Researcher: The target is deoxyuridine 5'-triphosphate nucleotidohydrolase from Hamiltosporidium: MTYTIKKIHHDAKVPHRQTSGSAGYDLYTCTSGKIAPETTAFIHTGILLEVPYLTLILPRSGLASKHLIDVSGEYIPPNKLQEIVVCVTNYGKEEFIYNVNDRIAQMVFTFCN

The starting nanobody is: QVQLVESGGGLVQAGGSLRLSCAASGFTVSTFTIGWYRQAPGKEREFVAAISSFIGSTYYADSVKGRFTISRDNAKNTVYLQMNSLKPEDTAVYYCAVDRRGSLSDPDAADYWGQGTQVTVSS

In silico complex, binder last:
């Protein structure tokens, strides 16, 4: 059974649960940037993951509705070595600006039988 | 437009060396994971080596560890595969691939592939 959660960027921040009762772990950007209107960007967390769980990448509550952005829902199969990269589409008419260590998405581990 | 072009393949005797190049356009090689895969006749594509985004951590299939080295030249936007101590079983078409969503070692997840370069190792 392999558990790997590794920073591959010096500004990466390890995913963090806000409280013990939280459904998921916050994912933080390791870079800053902009997403032009009606474009899609791949936002890096700088985290390399390999865990024996199905991992879901999900929107943060509130962020997408306030900024007209969409985080693509994705999953990472168990036991796959993968960098966590968040796919974000800006449906608004203004640039969406993000800064290093902004919370851009969340991840949830699920048990596969 | 993402494009990957492999080069550097050829015929080489067992024990020899080759260096493959993967020239990328449409993206910056340091911002995505790039991998090398190979396909021998009658076999499925298999993972060979990968280099992660940013700090460039390297990962290798067990069959090539210690013989192959993946590297990246950001100025040339190019990824290399140095293949040493080549064996006849290394004979294959070698492909580079990128998955912008960060997959390592899974050929089924890759977004973009090069057209491949043939490596033939004679005994």
């Amino acid at each position: 059974m392999t558990y790997t959660i590794k920073k591959i960027h010096h500004d990466a921040k390890v995913p963090h649960r806000q409280t013990s009762g939280s459904a998921g772990y916050d994912l933080y950007t390791c870079t800053s940037g902009k997403i032009a209107p009606e474009t899609t960007a791949f936002i890096h967390t700088g985290i390399l993951l390999e865990v024996p769980y199905l991992t879901l990448i999900l929107p943060r509550s509130g962020l997408a509705s306030k900024h007209l952005i969409d985080v693509s829902g994705e999953y990472i199969p168990p036991n796959k070595l993968q960098e966590i990269v968040v796919c974000v589409t800006n449906y608004g008419k203004e640039e969406f600006i993000y800064n290093v260590n902004d919370r851009i998405a969340q991840m949830v581990f699920t048990f596969c039988n | 437009q993402v494009q990957l072009v492999e080069s550097g393949g050829g015929l080489v005797q067992a024990g020899g060396s080759l260096r493959l190049s993967c020239a990328a356009s449409g993206f910056t090689v340091s911002t995505f994971t790039i991998g090398w895969y190979r396909q021998a006749p009658g076999k499925e594509r298999e993972f060979v080596a990968a280099i992660s985004s940013f700090i460039g951590s390297t990962y290798y299939a067990d069959s090539v560890k210690g013989r192959f080295t993946i590297s990246r030249d950001n100025a040339k936007n190019t990824v290399y595969l140095q293949m040493n101590s080549l064996k006849p079983e290394d004979t294959a078409v070698y492909y580079c691939a990128v998955d912008r969503r960060g997959s390592l070692s899974d050929p089924d997840a890759a977004d973009y592939w090069g057209q491949g370069t043939q490596v033939t190792v004679s005994s």

Modeller: All structures and effects on binding here come from computation, with nothing measured in an experiment.

Researcher: With residues numbered sequentially along each chain, what does F54R do in the nanobody's CDR2?

Modeller: It is predicted to destabilize the complex severely. Phe54 rests against the target's His9, Cys30 and His44, whereas with arginine the nanobody has no reliable placement. A flexible, charged chain is probably a poor substitute for a flat ring between histidines. The starting design remains the baseline.

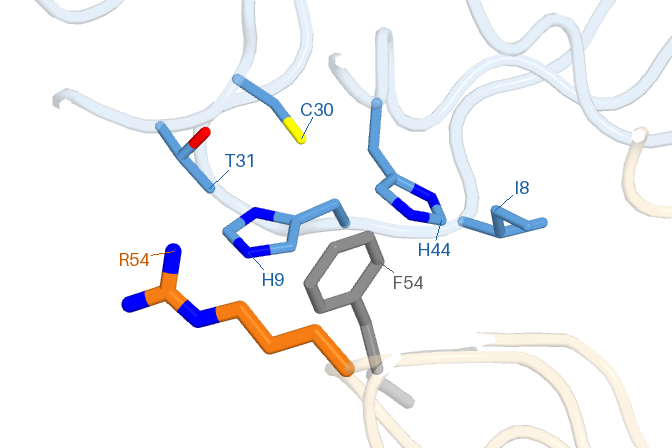
F54R is shown near the target's His9, Cys30 and His44, with the old side chain gray, the new one orange and target residues blue. Each close-up shows one of several predicted models, with close polar atoms joined by dashes; the description keeps to bonds found in a majority of the models.

Researcher: What about S57G, in the same loop?

Modeller: Predicted affinity falls sharply. Ser57 forms a hydrogen bond with the target's Lys6. Glycine has no hydroxyl and may also loosen the loop, though the variant's pose is too uncertain to separate those effects.

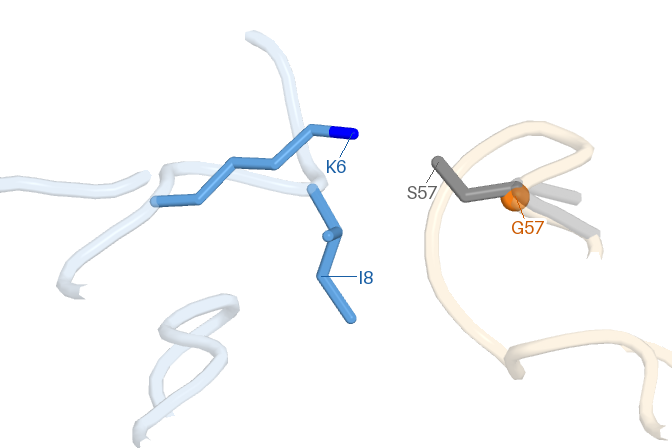
The S57G variant is laid onto the earlier design's pose, beside the target's Lys6 and Ile8.

Researcher: How does F54V fare?

Modeller: It is predicted to be harmful, though less so than arginine. No dependable binding geometry emerges. Valine is hydrophobic but short, and likely cannot span the target's His9, Cys30 and His44 as the phenyl ring does.

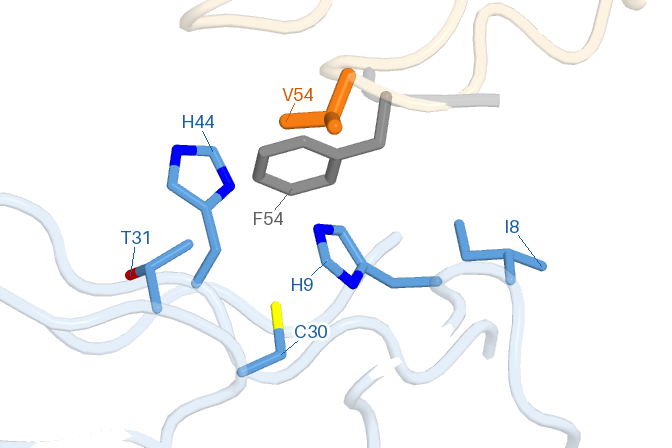
F54V is seen with the target's Ile8, His9, Cys30, Thr31 and His44.

Researcher: And S53N, next door?

Modeller: Predicted affinity falls. Ser53 hydrogen-bonds to the target's Glu83 through both its backbone and its side chain, while the asparagine variant has no trustworthy pose. An amide can also donate hydrogen bonds, so the trouble may be its extra size.

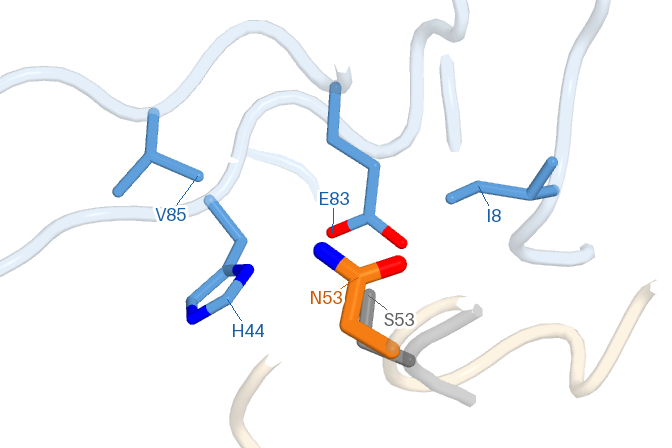
S53N appears on the earlier design's pose, near the target's His44, Glu83 and Val85.

Researcher: What happens with L104Y in CDR3?

Modeller: This is predicted to destabilize the complex. Leu104 lies against the target's Leu48 and Leu81 and makes a main-chain hydrogen bond with Leu81. Tyrosine leaves the docking uncertain, perhaps because a long ring with a polar tip suits this aliphatic patch poorly.

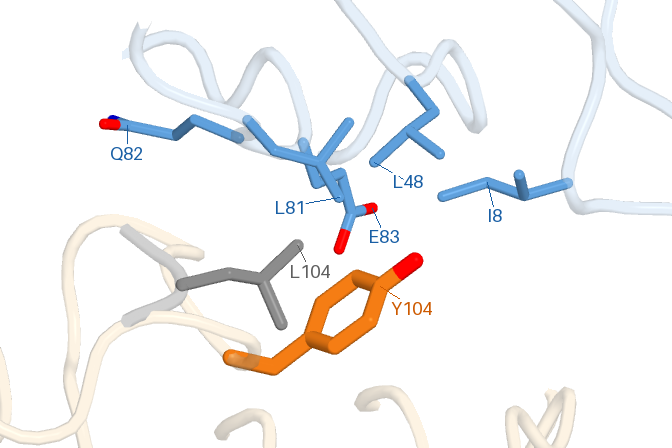
This view shows L104Y with target residues including Leu48, Leu81 and Gln82.

Researcher: How does S53Q compare with the baseline?

Modeller: It is predicted to be very harmful, more so than asparagine. Serine's close hydrogen bonding to the target's Glu83 gives way to an unresolved binding mode. Glutamine is one carbon longer than asparagine, which fits the idea that space is limited here.

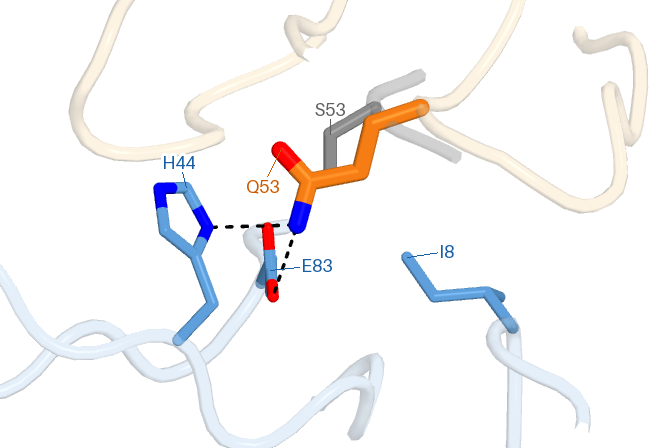
S53Q is drawn alongside the target's Ile8, His44 and Glu83.

Researcher: What does G102A do in CDR3?

Modeller: Predicted affinity falls steeply. Gly102 pairs backbone to backbone with the target's Glu83, and the alanine design cannot be placed with confidence. Even one methyl group may obstruct so close an approach, or the loop may need backbone angles that only glycine adopts easily.

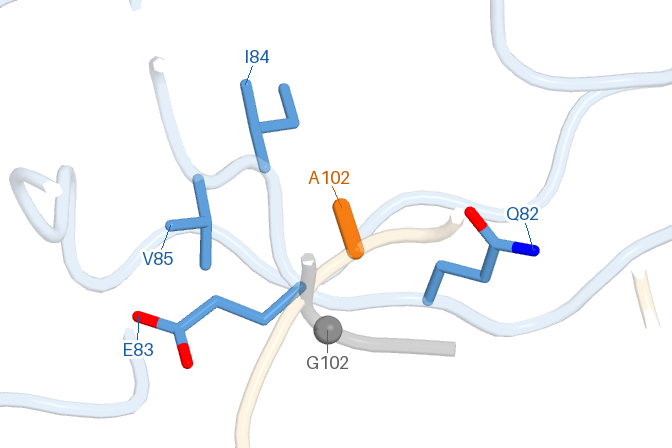
G102A is shown by the target's Gln82, Glu83, Ile84 and Val85.

Researcher: What about F32I, over in CDR1?

Modeller: The mutation is predicted to be harmful. Phe32 touches the target's His44, but no convincing arrangement appears with isoleucine. The branched chain may lack the ring's broad contact surface, or may support the loop differently.

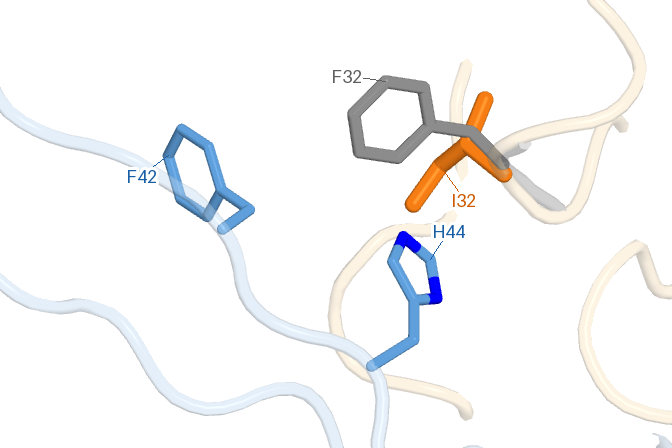
The F32I variant is superposed on the earlier design's pose, with the target's Phe42 and His44.

Researcher: And R101P in CDR3?

Modeller: It is predicted to destabilize the complex greatly. Arg101 leans on the target's Phe42 and Glu74, forms a salt bridge with Glu74, and hydrogen-bonds through its backbone to Gln82. Proline lacks the reach, the charge and the backbone NH, and it constrains the loop. The resulting pose is unreliable, and any of these differences could contribute.

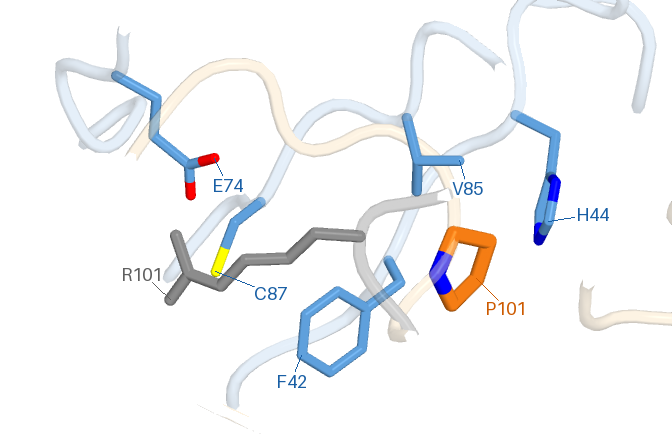
R101P is overlaid on the earlier design's pose, near the target's Phe42, Glu74 and Cys87.

Researcher: How does T33Q in CDR1 turn out?

Modeller: Predicted affinity falls. Thr33 is another hydrogen-bond partner of the target's Glu83, and with glutamine the nanobody's position becomes doubtful. The longer chain plausibly overshoots a partner that a short hydroxyl reaches well. The baseline is still the starting design.

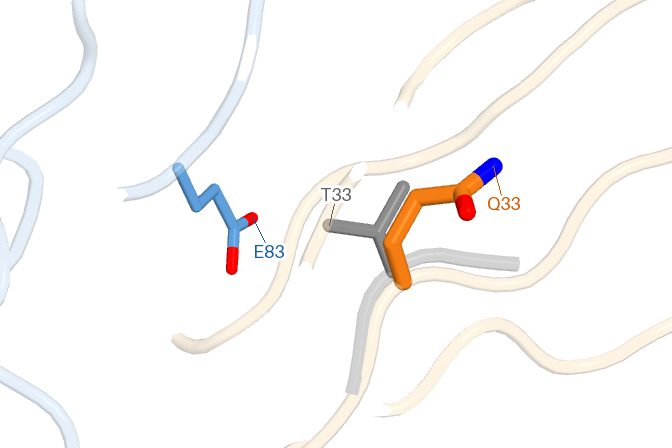
T33Q is pictured with the target's Glu83.

Researcher: What does S52I do in CDR2?

Modeller: It is predicted to stabilize the complex. Ser52 only grazes the target's Ile8 and Glu83, whereas isoleucine makes real contact with both, probably filling space that serine leaves empty. The neighbours adjust too. The nanobody's Ile55 gains contact with the target's His9 but loses its main-chain hydrogen bond to Ile8, while Phe32 and Phe54 lose contact with the target's His44 and Cys30, respectively. This design becomes the baseline.

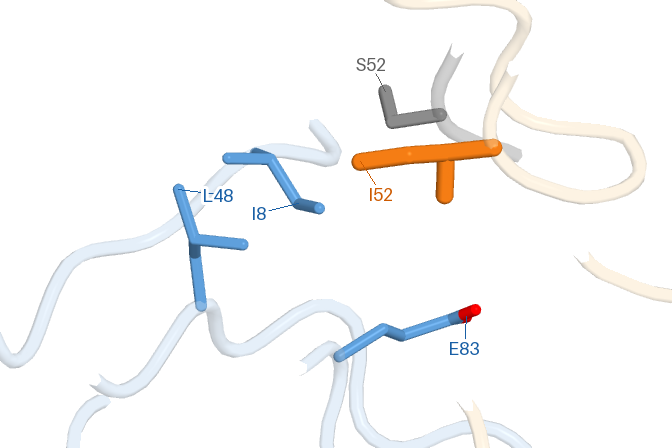
S52I is shown among the target's Ile8, Leu48 and Glu83.

Researcher: With Ile52 in place, what about L104I?

Modeller: That is predicted to be helpful. In this baseline Leu104 touches the target's Leu81 and Gln82 and has a backbone hydrogen bond to Leu81. Isoleucine keeps all of these, and the nanobody's Ile52 loses contact with the target's Ile8, so the contacts don't explain the gain. Possibly the beta-branched side chain favors an extended backbone. The baseline now carries S52I and L104I.

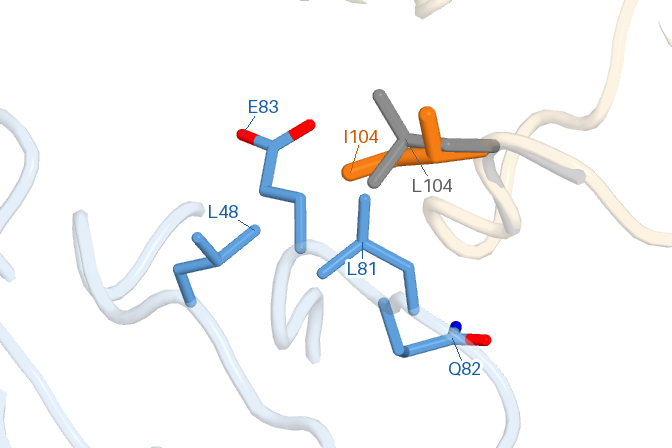
L104I is displayed with the target's Leu48, Leu81, Gln82 and Glu83.

Researcher: What is the effect of I55S in CDR2?

Modeller: It is predicted to be harmless, with no clear gain either. Ile55 contacts the target's Ile8 and His9. Serine gives up His9, still touches Ile8 and restores the main-chain hydrogen bond to it, so the changes may roughly cancel. The baseline keeps Ile55.

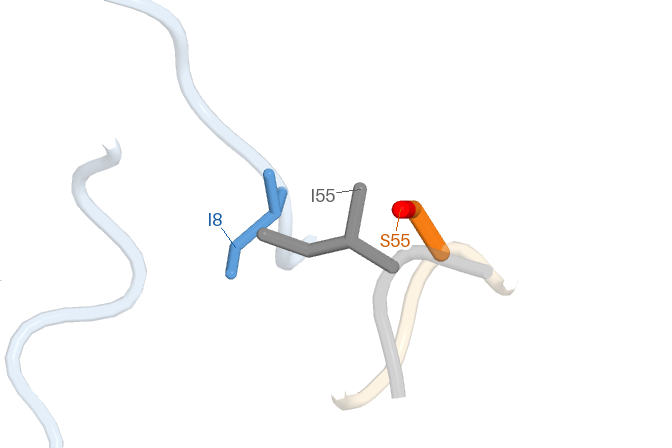
I55S is shown beside the target's Ile8, with the old binder laid onto the new pose.

Researcher: And S53R?

Modeller: Predicted affinity falls a long way. Ser53 has a hydrogen bond to the target's Glu83 in this baseline, and although arginine could in principle form a salt bridge there, no credible pose results. As with asparagine and glutamine, bulk is the likely problem.

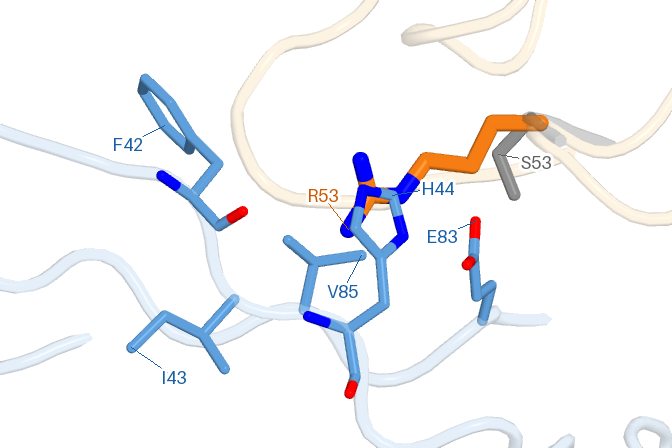
The S53R variant is set onto the earlier design's pose, near the target's Phe42, His44, Glu83 and Val85.

Researcher: What about D99S in CDR3?

Modeller: Predicted affinity rises. Neither aspartate nor serine makes a lasting contact with the target here, and the nanobody's Ser53 loses its hydrogen bond to the target's Glu83, so the contacts offer no explanation. Removing a negative charge might help near the target's glutamates, or might alter how CDR3 settles. D99S joins S52I and L104I in the baseline.

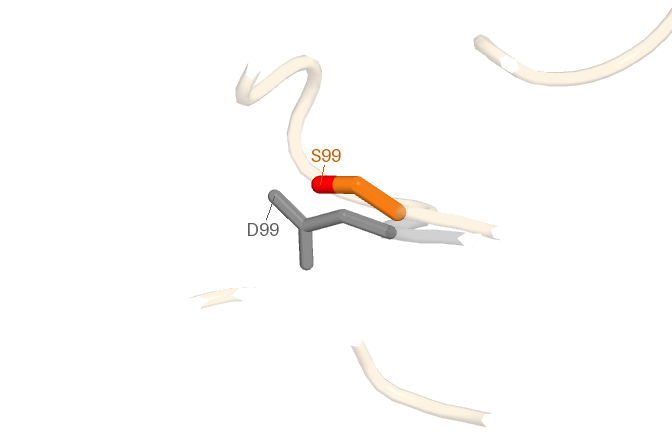
D99S is shown with no target residue close enough to be drawn.

Researcher: How does F54T fare on that baseline?

Modeller: It is predicted to be strongly harmful. Phe54 here touches the target's His9, Cys30, Thr31 and His44, while threonine holds no steady contact. The hydrogen bond from the nanobody's Ser53 to the target's Glu83 returns but evidently does not compensate. Together with arginine and valine, this suggests that the site needs a broad aromatic surface. Phe54 stays.

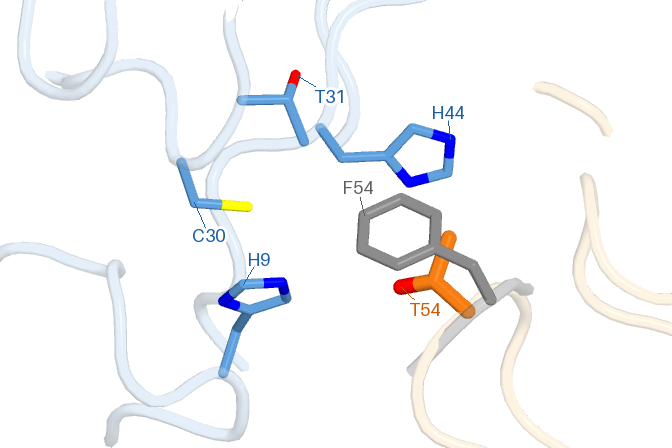
F54T is viewed with the target's His9, Cys30, Thr31 and His44.

Researcher: Which design is best overall?

Modeller: The one combining S52I, D99S and L104I. Its predicted binding is far better than the start's, though the modelled interface is only moderately confident. Its sequence is: QVQLVESGGGLVQAGGSLRLSCAASGFTVSTFTIGWYRQAPGKEREFVAAIISFIGSTYYADSVKGRFTISRDNAKNTVYLQMNSLKPEDTAVYYCAVSRRGSISDPDAADYWGQGTQVTVSS

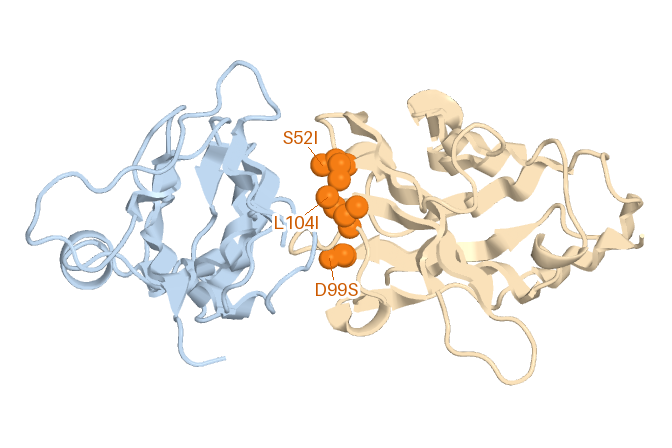
The whole final complex has the target in pale blue, the binder in pale orange and the side chains that differ from the start as orange spheres.

Researcher: What does this target want from a binder?

Modeller: The predictions favor a CDR3 that runs closely along the target's Leu81 to Glu83, held by backbone hydrogen bonds from Arg101, Gly102 and Ile104. That means glycine at 102 and an aliphatic side chain at 104, preferably isoleucine. Arg101 supplies a long, positive side chain that reaches the target's Glu74, Phe42 and Cys87. Behind the contact surface, serine is preferred to aspartate at 99.

In CDR2, they favor phenylalanine at 54 against the target's His9, Cys30, Thr31 and His44, and isoleucine at 52 against Glu83, while position 55 accepts isoleucine or serine. In CDR1, they favor keeping Phe32, which ends up against the target's Phe42. The nanobody's Thr31, Tyr59, Arg100 and Asp106 also touch the target, but their preferences are untested.

Small hydroxyl residues are favored at the nanobody's positions 33, 53 and 57, even though their initial hydrogen bonds do not persist in the final model. The changes to avoid, by these predictions, are added bulk at 33, 53 or 102, loss of the ring at 32 or 54, glycine at 57, proline at 101 and tyrosine at 104.